The starting design is a 75-residue helical minibinder that lies against marsupial late lactation protein B, using its first two helices, the loop between them and part of its fourth helix. All structures and outcomes here are computed predictions, not laboratory measurements.

Target sequence: MKVLFLTIALSLFSILQAQDSSSSEEQFEGTYFVKAIVTDSEFFEKNKPKALSPLTVTHLSNGDLEAKFTTNMNGICEEIKMKFEKTDKPGIFSTNDGSRQVLIEKTSVRDHWILFCEGELHGMQVRIAKLLGPHTDENPKAFQEFKKFVSLKRFNEEKINIPRQTETCIPEHV

Starting binder sequence: MKKEILESIKEKLIIVESVGYDGAGKKEYKEAYNIVYRHFTEEEKKVYEEMRKKYGLKNPYQAVEFLDEEIEKLQ

Co-folded model of the target and the binder:
Amino acid sequence: MKVLFLTIALSLFSILQAQDSSSSEEQFEGTYFVKAIVTDSEFFEKNKPKALSPLTVTHLSNGDLEAKFTTNMNGICEEIKMKFEKTDKPGIFSTNDGSRQVLIEKTSVRDHWILFCEGELHGMQVRIAKLLGPHTDENPKAFQEFKKFVSLKRFNEEKINIPRQTETCIPEHV
Amino acid sequence: MKKEILESIKEKLIIVESVGYDGAGKKEYKEAYNIVYRHFTEEEKKVYEEMRKKYGLKNPYQAVEFLDEEIEKLQ
């Protein structure tokens, strides 16, 4: 009787832990279009890139994330990389200088993620949220969830920007 | 000073700033700047470097703010 009860309790505990943490941010890998952006930064609202290429995310062997995108400059494809350092909190990463944190949150829509970065840049507190998705096509359900996130974080929903998409180019050197 | 040149410089520097807003650290920010700067034309480099020295612009953020004002004056 005691042994059976303990076995059942351990099974339920394992299910809850697996549901809670291990599957969420580990699934955040591959290539994503930036579907929507909102920020508190007046500078960034005024000074947006005209178009955005997809973000390619890879987990490094130590648990850090590498995010990269490409940009075509004068007919030459350049690759720009960013590294986010794993923290002890699932789904929360930090910049290598510790100035900002990045939260990765899964939506209810497959391969749609919310990226929320906050912290200090140029001596100012800044916050930015992005909706990421696997295709250029709109997903109304994912966008509705993004609007709810934006409202909960007390952003101005009217400042949500839908960026123009560009394609990933291929750098000549790997 | 030609408006198209200032707009081209600003557009390129905005790429660097967007990397910072995406959460890149100081090292990745500097790497992004070096990549972007390599794609300045010789005229853009001349204009940008003279502007930086004359007005004491220390980073792409300050340069974009200055360029916003200068481009607006060329209406």
């Amino acid at each position: 009787m005691k042994v059976l009860f303990l076995t059942i309790a351990l099974s339920l505990f394992s299910i809850l832990q697996a549901q809670d943490s291990s599957s969420s941010e580990e699934q955040f890998e591959g290539t994503y279009f930036v579907k929507a952006i909102v920020t508190d930064s007046e500078f960034f609202e005024k000074n947006k890139p005209k178009a955005l290429s997809p973000l390619t995310v890879t987990h490094l062997s130590n648990g850090d994330l590498e995010a990269k995108f490409t940009t075509n400059m004068n007919g030459i494809c350049e690759e720009i990389k960013m590294k986010f350092e794993k923290t002890d909190k699932p789904g929360i990463f930090s910049t290598n200088d510790g100035s900002r944190q990045v939260l990765i949150e899964k939506t209810s829509v497959r391969d749609h993620w919310i990226l929320f970065c906050e912290g200090e840049l140029h001596g100012m507190q800044v916050r930015i949220a992005k909706l990421l998705g696997p295709h250029t096509d709109e997903n109304p359900k994912a966008f509705q969830e993004f609007k709810k996130f934006v409202s909960l974080k007390r952003f101005n929903e009217e400042k949500i920007n839908i960026p123009r998409q560009t394609e990933t180019c291929i750098p000549e050197h790997v | 000073m030609k408006k198209e040149i200032l707009e081209s410089i600003k557009e390129k520097l905005i790429i660097v700033e967007s990397v910072g807003y995406d959460g890149a650290g100081k090292k990745e920010y500097k790497e992004a700047y070096n990549i972007v700067y390599r794609h300045f034309t010789e005229e853009e480099k001349k204009v940008y470097e003279e502007m930086r020295k004359k007005y004491g612009l220390k980073n792409p953020y300050q340069a974009v703010e200055f360029l916003d004002e200068e481009i607006e004056k060329l209406q």

From helix 1, the binder's I14 rests against target N47 and P49, V19 meets the hydrophobic target residues F69, I80 and M82, and Y21 lies among target S41, F43, F44, L121 and V126. Binder E11 and D22 form salt bridges with target K50 and K130, respectively. Helix 2 runs along the target strands bearing M73, E78 and M82, while helix 4 covers target F43. Each mutant is compared with the working design, the best so far, and all replacements are in the binder.

The first mutant, E17->W + E28->W, is expected to be a weaker binder. In helix 1, W17 touches target F43 and F44 but lacks the glutamate's hydrogen bond to target H122. In helix 2, W28 lies along target K81 to K83, giving up hydrogen bonds to the K83 backbone and N96. Binder E11 also loses its salt bridge. The added aromatic surface apparently fails to repay these combined losses.

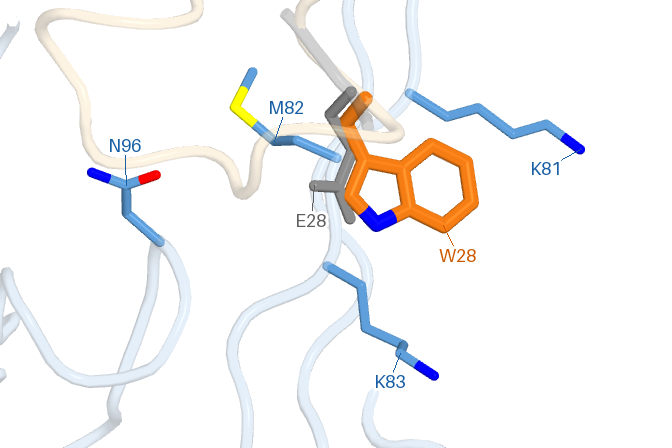
E28->W beside target K81, M82, K83 and N96, with the old side chain gray, the new one orange and target residues blue. Only one of the repeated predictions is pictured each time, with dashes for its possible hydrogen bonds; the text counts only contacts that most of the models share.

Y61->S + D68->Q, both in helix 4, is predicted to be neutral and is not kept. Serine retains the tyrosine's contact with target F43 but not those with H122 and M124, while binder N59 now meets H122, perhaps compensating. Position 68, which only grazed target K46 and N47, has little to lose.

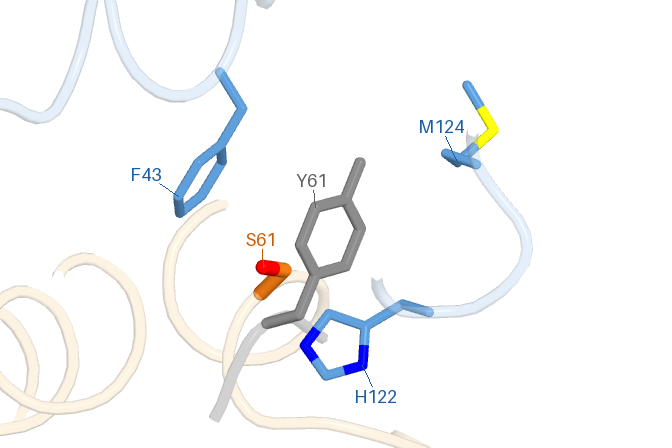
Y61->S with target F43, H122 and M124.

No real change in binding is expected from Y29->F + E65->K, so the working design stands. Without its hydroxyl, the helix 2 ring at position 29 shifts from target H122 to L121. Position 65 in helix 4 touches target F43 with either charge, suggesting that this contact uses the carbon chain common to glutamate and lysine.

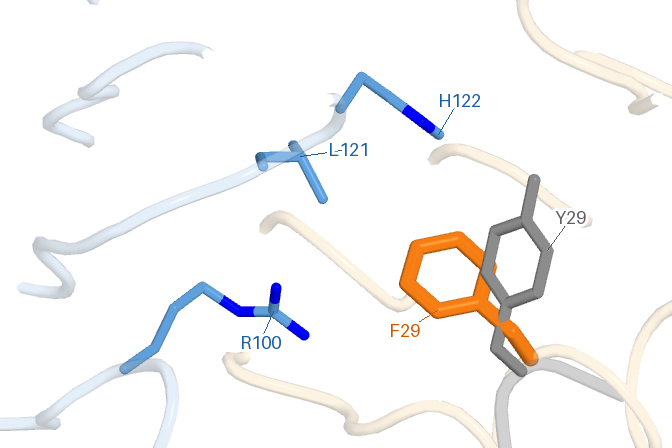
Y29->F with target R100, L121 and H122.

K10->F + A24->E is predicted to be deleterious. F10 in helix 1 still reaches target N47 but cannot hydrogen-bond as lysine did. In the loop, E24 stays against target M82, yet the binder backbone at positions 20 and 24 loses its hydrogen bonds to target R100. A longer, charged side chain may unsettle this turn, though either replacement could be responsible.

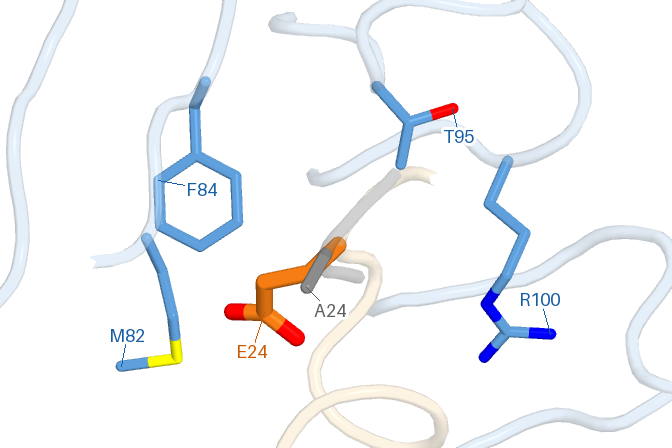
A24->E with target M82, F84, T95 and R100.

With V36->T + V64->T, the prediction is a weaker binder. Threonine resembles valine in shape, and the partners persist: target M73 for position 36 in helix 2, and target F43 and N47 for position 64 in helix 4. Placing hydroxyls against largely nonpolar surfaces is a plausible cost. Binder E11 also parts from target K50.

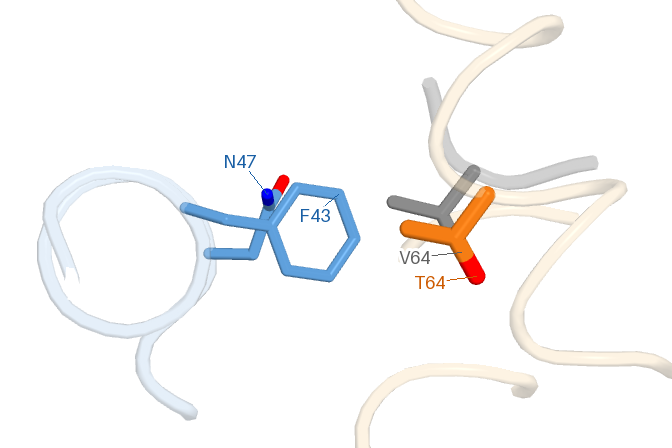
V64->T with target F43 and N47.

The helix 2 mutant E28->D + H39->N is expected to be a stronger binder and becomes the working design. D28 still touches target M82 and bonds to the K83 backbone, though no longer to N96. N39 preserves hydrogen bonds with target N74 and E78, while losing the I76 contact and the bond to the M73 backbone. In helix 1, K12 gains a hydrogen bond to target N74, and I15 meets target F69 and T71. The shorter side chains may let that helix settle better, but neither can be credited alone.

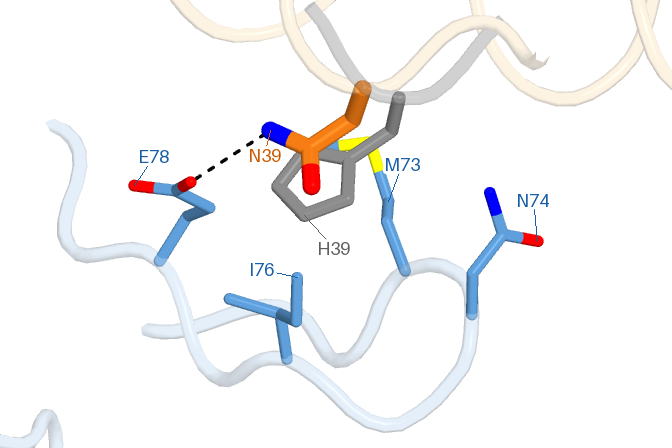
H39->N with target M73, N74, I76 and E78.

I14->K + G23->Y is predicted to be strongly deleterious. K14 in helix 1 keeps target N47 but loses the isoleucine's contacts with K48 and P49. In the loop, where glycine made only glancing contact, Y23 reaches target F84, V102, L115, C117 and I128. Meanwhile, binder K10, E11 and Y21 lose polar links to target N47, K50 and S41. Filling a hydrophobic site may be of little use if helix 1 loses its seating.

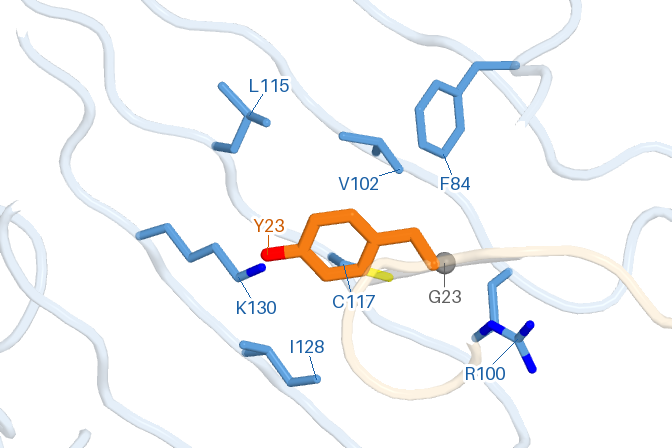
G23->Y with target F84, V102, L115, C117 and I128.

For I15->V + Y21->A, in helix 1, the predicted effect is neutral, and neither replacement is adopted. V15 keeps target F69 and trades T71 for M73. A21 sheds most of the tyrosine's contacts but still touches target F44, and its backbone bonds to target R100. Binder E17 and N59 gain contacts with target F44 and H122, respectively. Despite its many neighbors, the large ring seems dispensable.

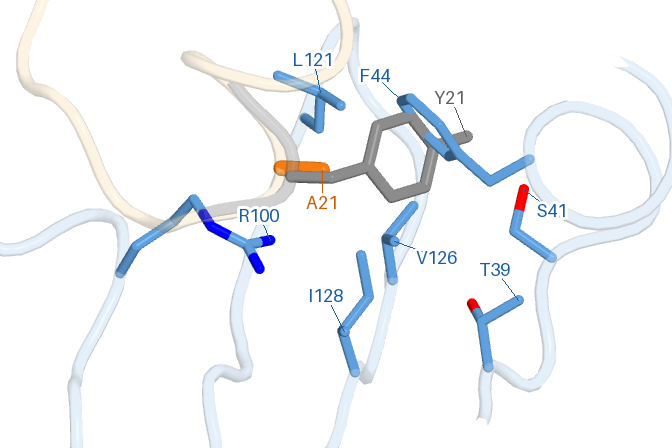
Y21->A with target S41, F44, R100, L121 and V126.

D28->H + N39->I is expected to bind about as well as the working design, which keeps D28 and N39. H28 lies along target K81 to K83 without the bond to the K83 backbone. I39 loses the hydrogen bond to target E78, adds contact with I76 and still bonds to N74 through its backbone. Broader packing may offset the lost polar interactions at these helix 2 sites.

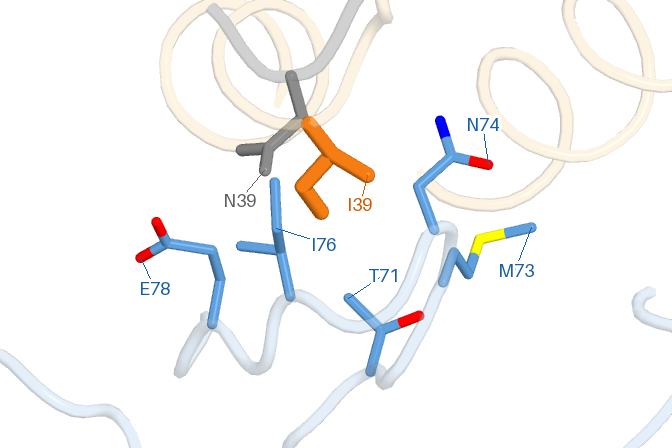
N39->I with target M73, N74, I76 and E78.

A weaker binder is predicted for I14->N + V19->L, both in helix 1. N14 hydrogen-bonds to the backbone of target N47 but leaves K48 and P49, while L19 adds target I80 to the valine's contacts. Lysine at position 14 lost the same partners, which suggests that this target loop prefers a hydrophobic neighbor, although neither replacement is tested alone.

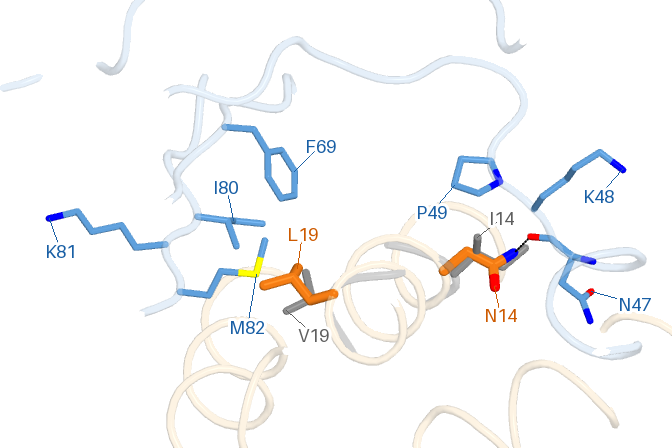
I14->N + V19->L with target N47, K48, P49, F69, I80 and M82.

E11->D + A24->E is predicted to be deleterious. The shorter D11 in helix 1 maintains the salt bridge to target K50. In the loop, E24 loses the alanine's contact with target M82 and its backbone bond to R100, and merely brushes T95. Both mutants containing E24 lose that bond and fare worse, pointing to a preference for alanine here.

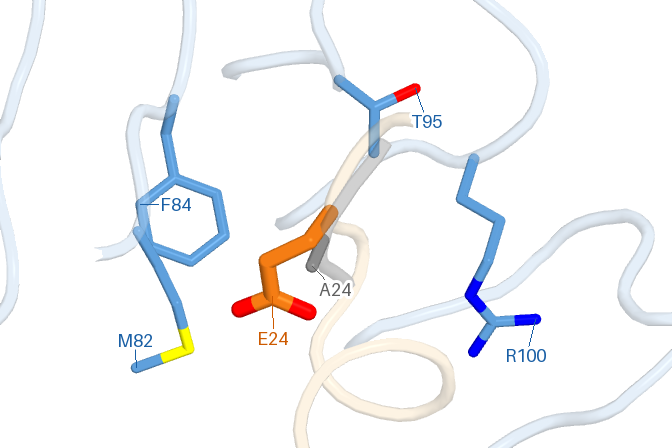
A24->E near target M82, F84, T95 and R100.

The helix 1 pair K10->S + E17->D is expected to give a weaker binder. Neither new side chain holds a lasting contact, so the hydrogen bonds to target N47 and H122 disappear, along with position 17's packing against target F43 and H122. Reach is the likely issue: aspartate conserves the charge of glutamate but is a methylene shorter.

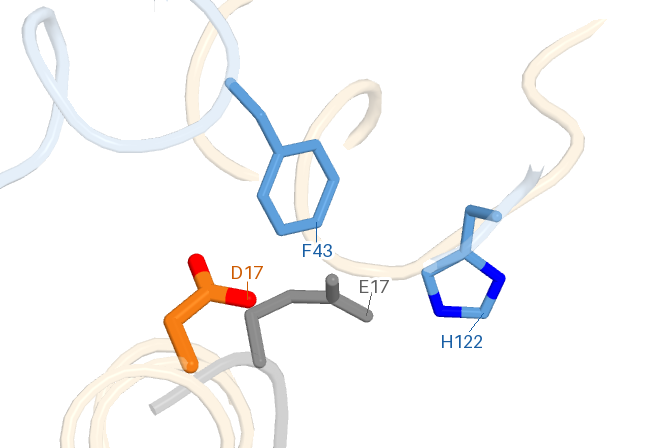
E17->D with target F43 and H122.

For G23->D + K26->P, the predicted effect is deleterious. Both positions gain contact, D23 in the loop with target M82 and P26 early in helix 2 with target D97. However, binder G20 loses its backbone bond to target R100, and helix 1 loses contacts at target K48 and P49. Removing a flexible glycine and adding a rigid proline may strain the turn, and a carboxylate may suit the nonpolar surroundings poorly.

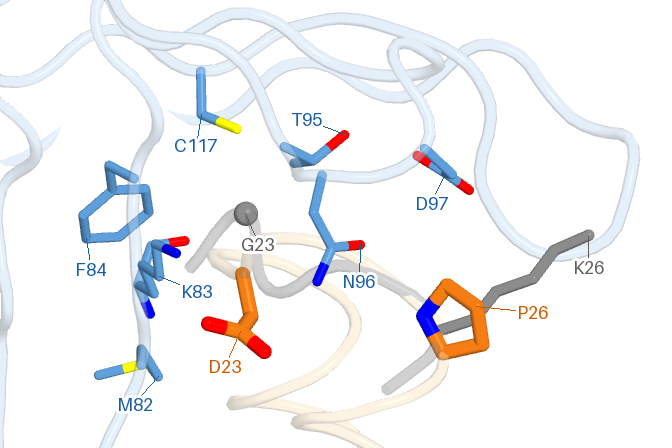
G23->D + K26->P with target M82, F84, T95, N96 and D97.

G20->P + K26->Y is expected to be a weaker binder. P20 keeps the backbone bond to target R100 and adds contact with L121, while the backbone of Y26 bonds to target D97. These local gains do not explain the outcome. Proline may distort the end of helix 1, which would fit that helix's lost contacts with target K48, P49 and N74.

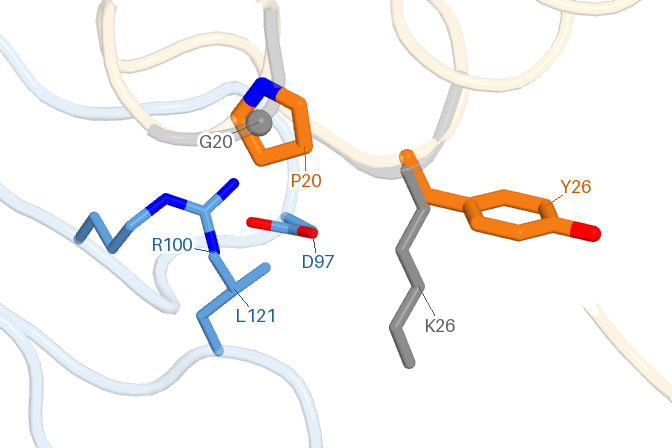
G20->P + K26->Y with target D97, R100 and L121.

G20->A + Y21->A, in helix 1, is predicted to be beneficial, and both replacements are kept. A20 only skims target R100 and L121, and the backbone bond to R100 passes to binder A21, which also touches target F44. Binder E17 gains target F44, and N59 gains target H122. Much the same rearrangement accompanied Y21->A in its neutral pairing with I15->V, so contacts alone do not explain the gain. Alanine's greater helix propensity relative to glycine may contribute, but G20->A is not tested by itself.

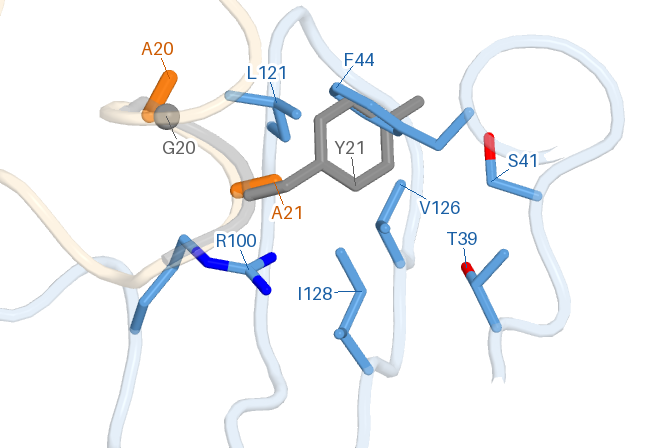
G20->A + Y21->A with target S41, F44, R100, L121 and V126.

The best design therefore carries G20->A + Y21->A + E28->D + H39->N. It is expected to be a much stronger binder than the starting design, and its interface is modelled with confidence.

Final binder sequence: MKKEILESIKEKLIIVESVAADGAGKKDYKEAYNIVYRNFTEEEKKVYEEMRKKYGLKNPYQAVEFLDEEIEKLQ

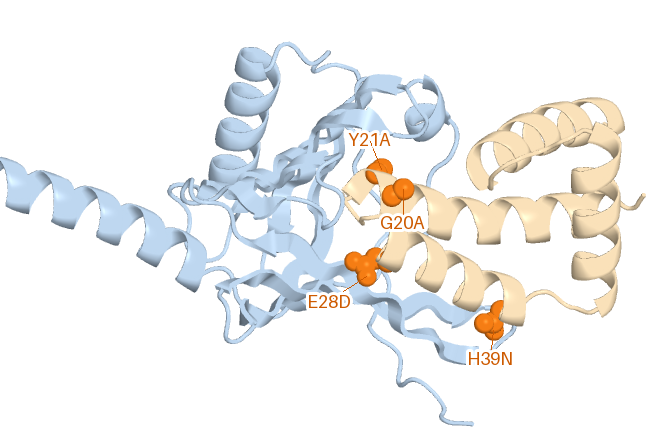
The final complex, with the target pale blue, the binder pale orange and the side chains that differ from the start as orange spheres.

Because replacements come in pairs, preferences at single positions remain inferences. The predictions favor a binder with branched hydrophobic side chains at the main contacts: I14 against target N47 to P49, I15 and V19 against target F69, V36 against target M73, and V64 against target F43. Around these, they favor polar side chains of sufficient reach, particularly E17 for target H122. The best design also retains salt bridges from E11, D22 and R38 to target K50, K130 and E78, respectively. Compact polar residues suit binder positions 28 and 39, though histidine and isoleucine together are tolerated.

Near target R100, the predictions favor small binder residues, with alanine at 20, 21 and 24 and glycine at 23, leaving the backbone to supply the hydrogen bond. They disfavor designs with proline, bulk at 23 or added negative charge around this turn, polar residues at 14, 36 and 64, or a shortened or bulky aromatic side chain at 17, even where such replacements add contacts.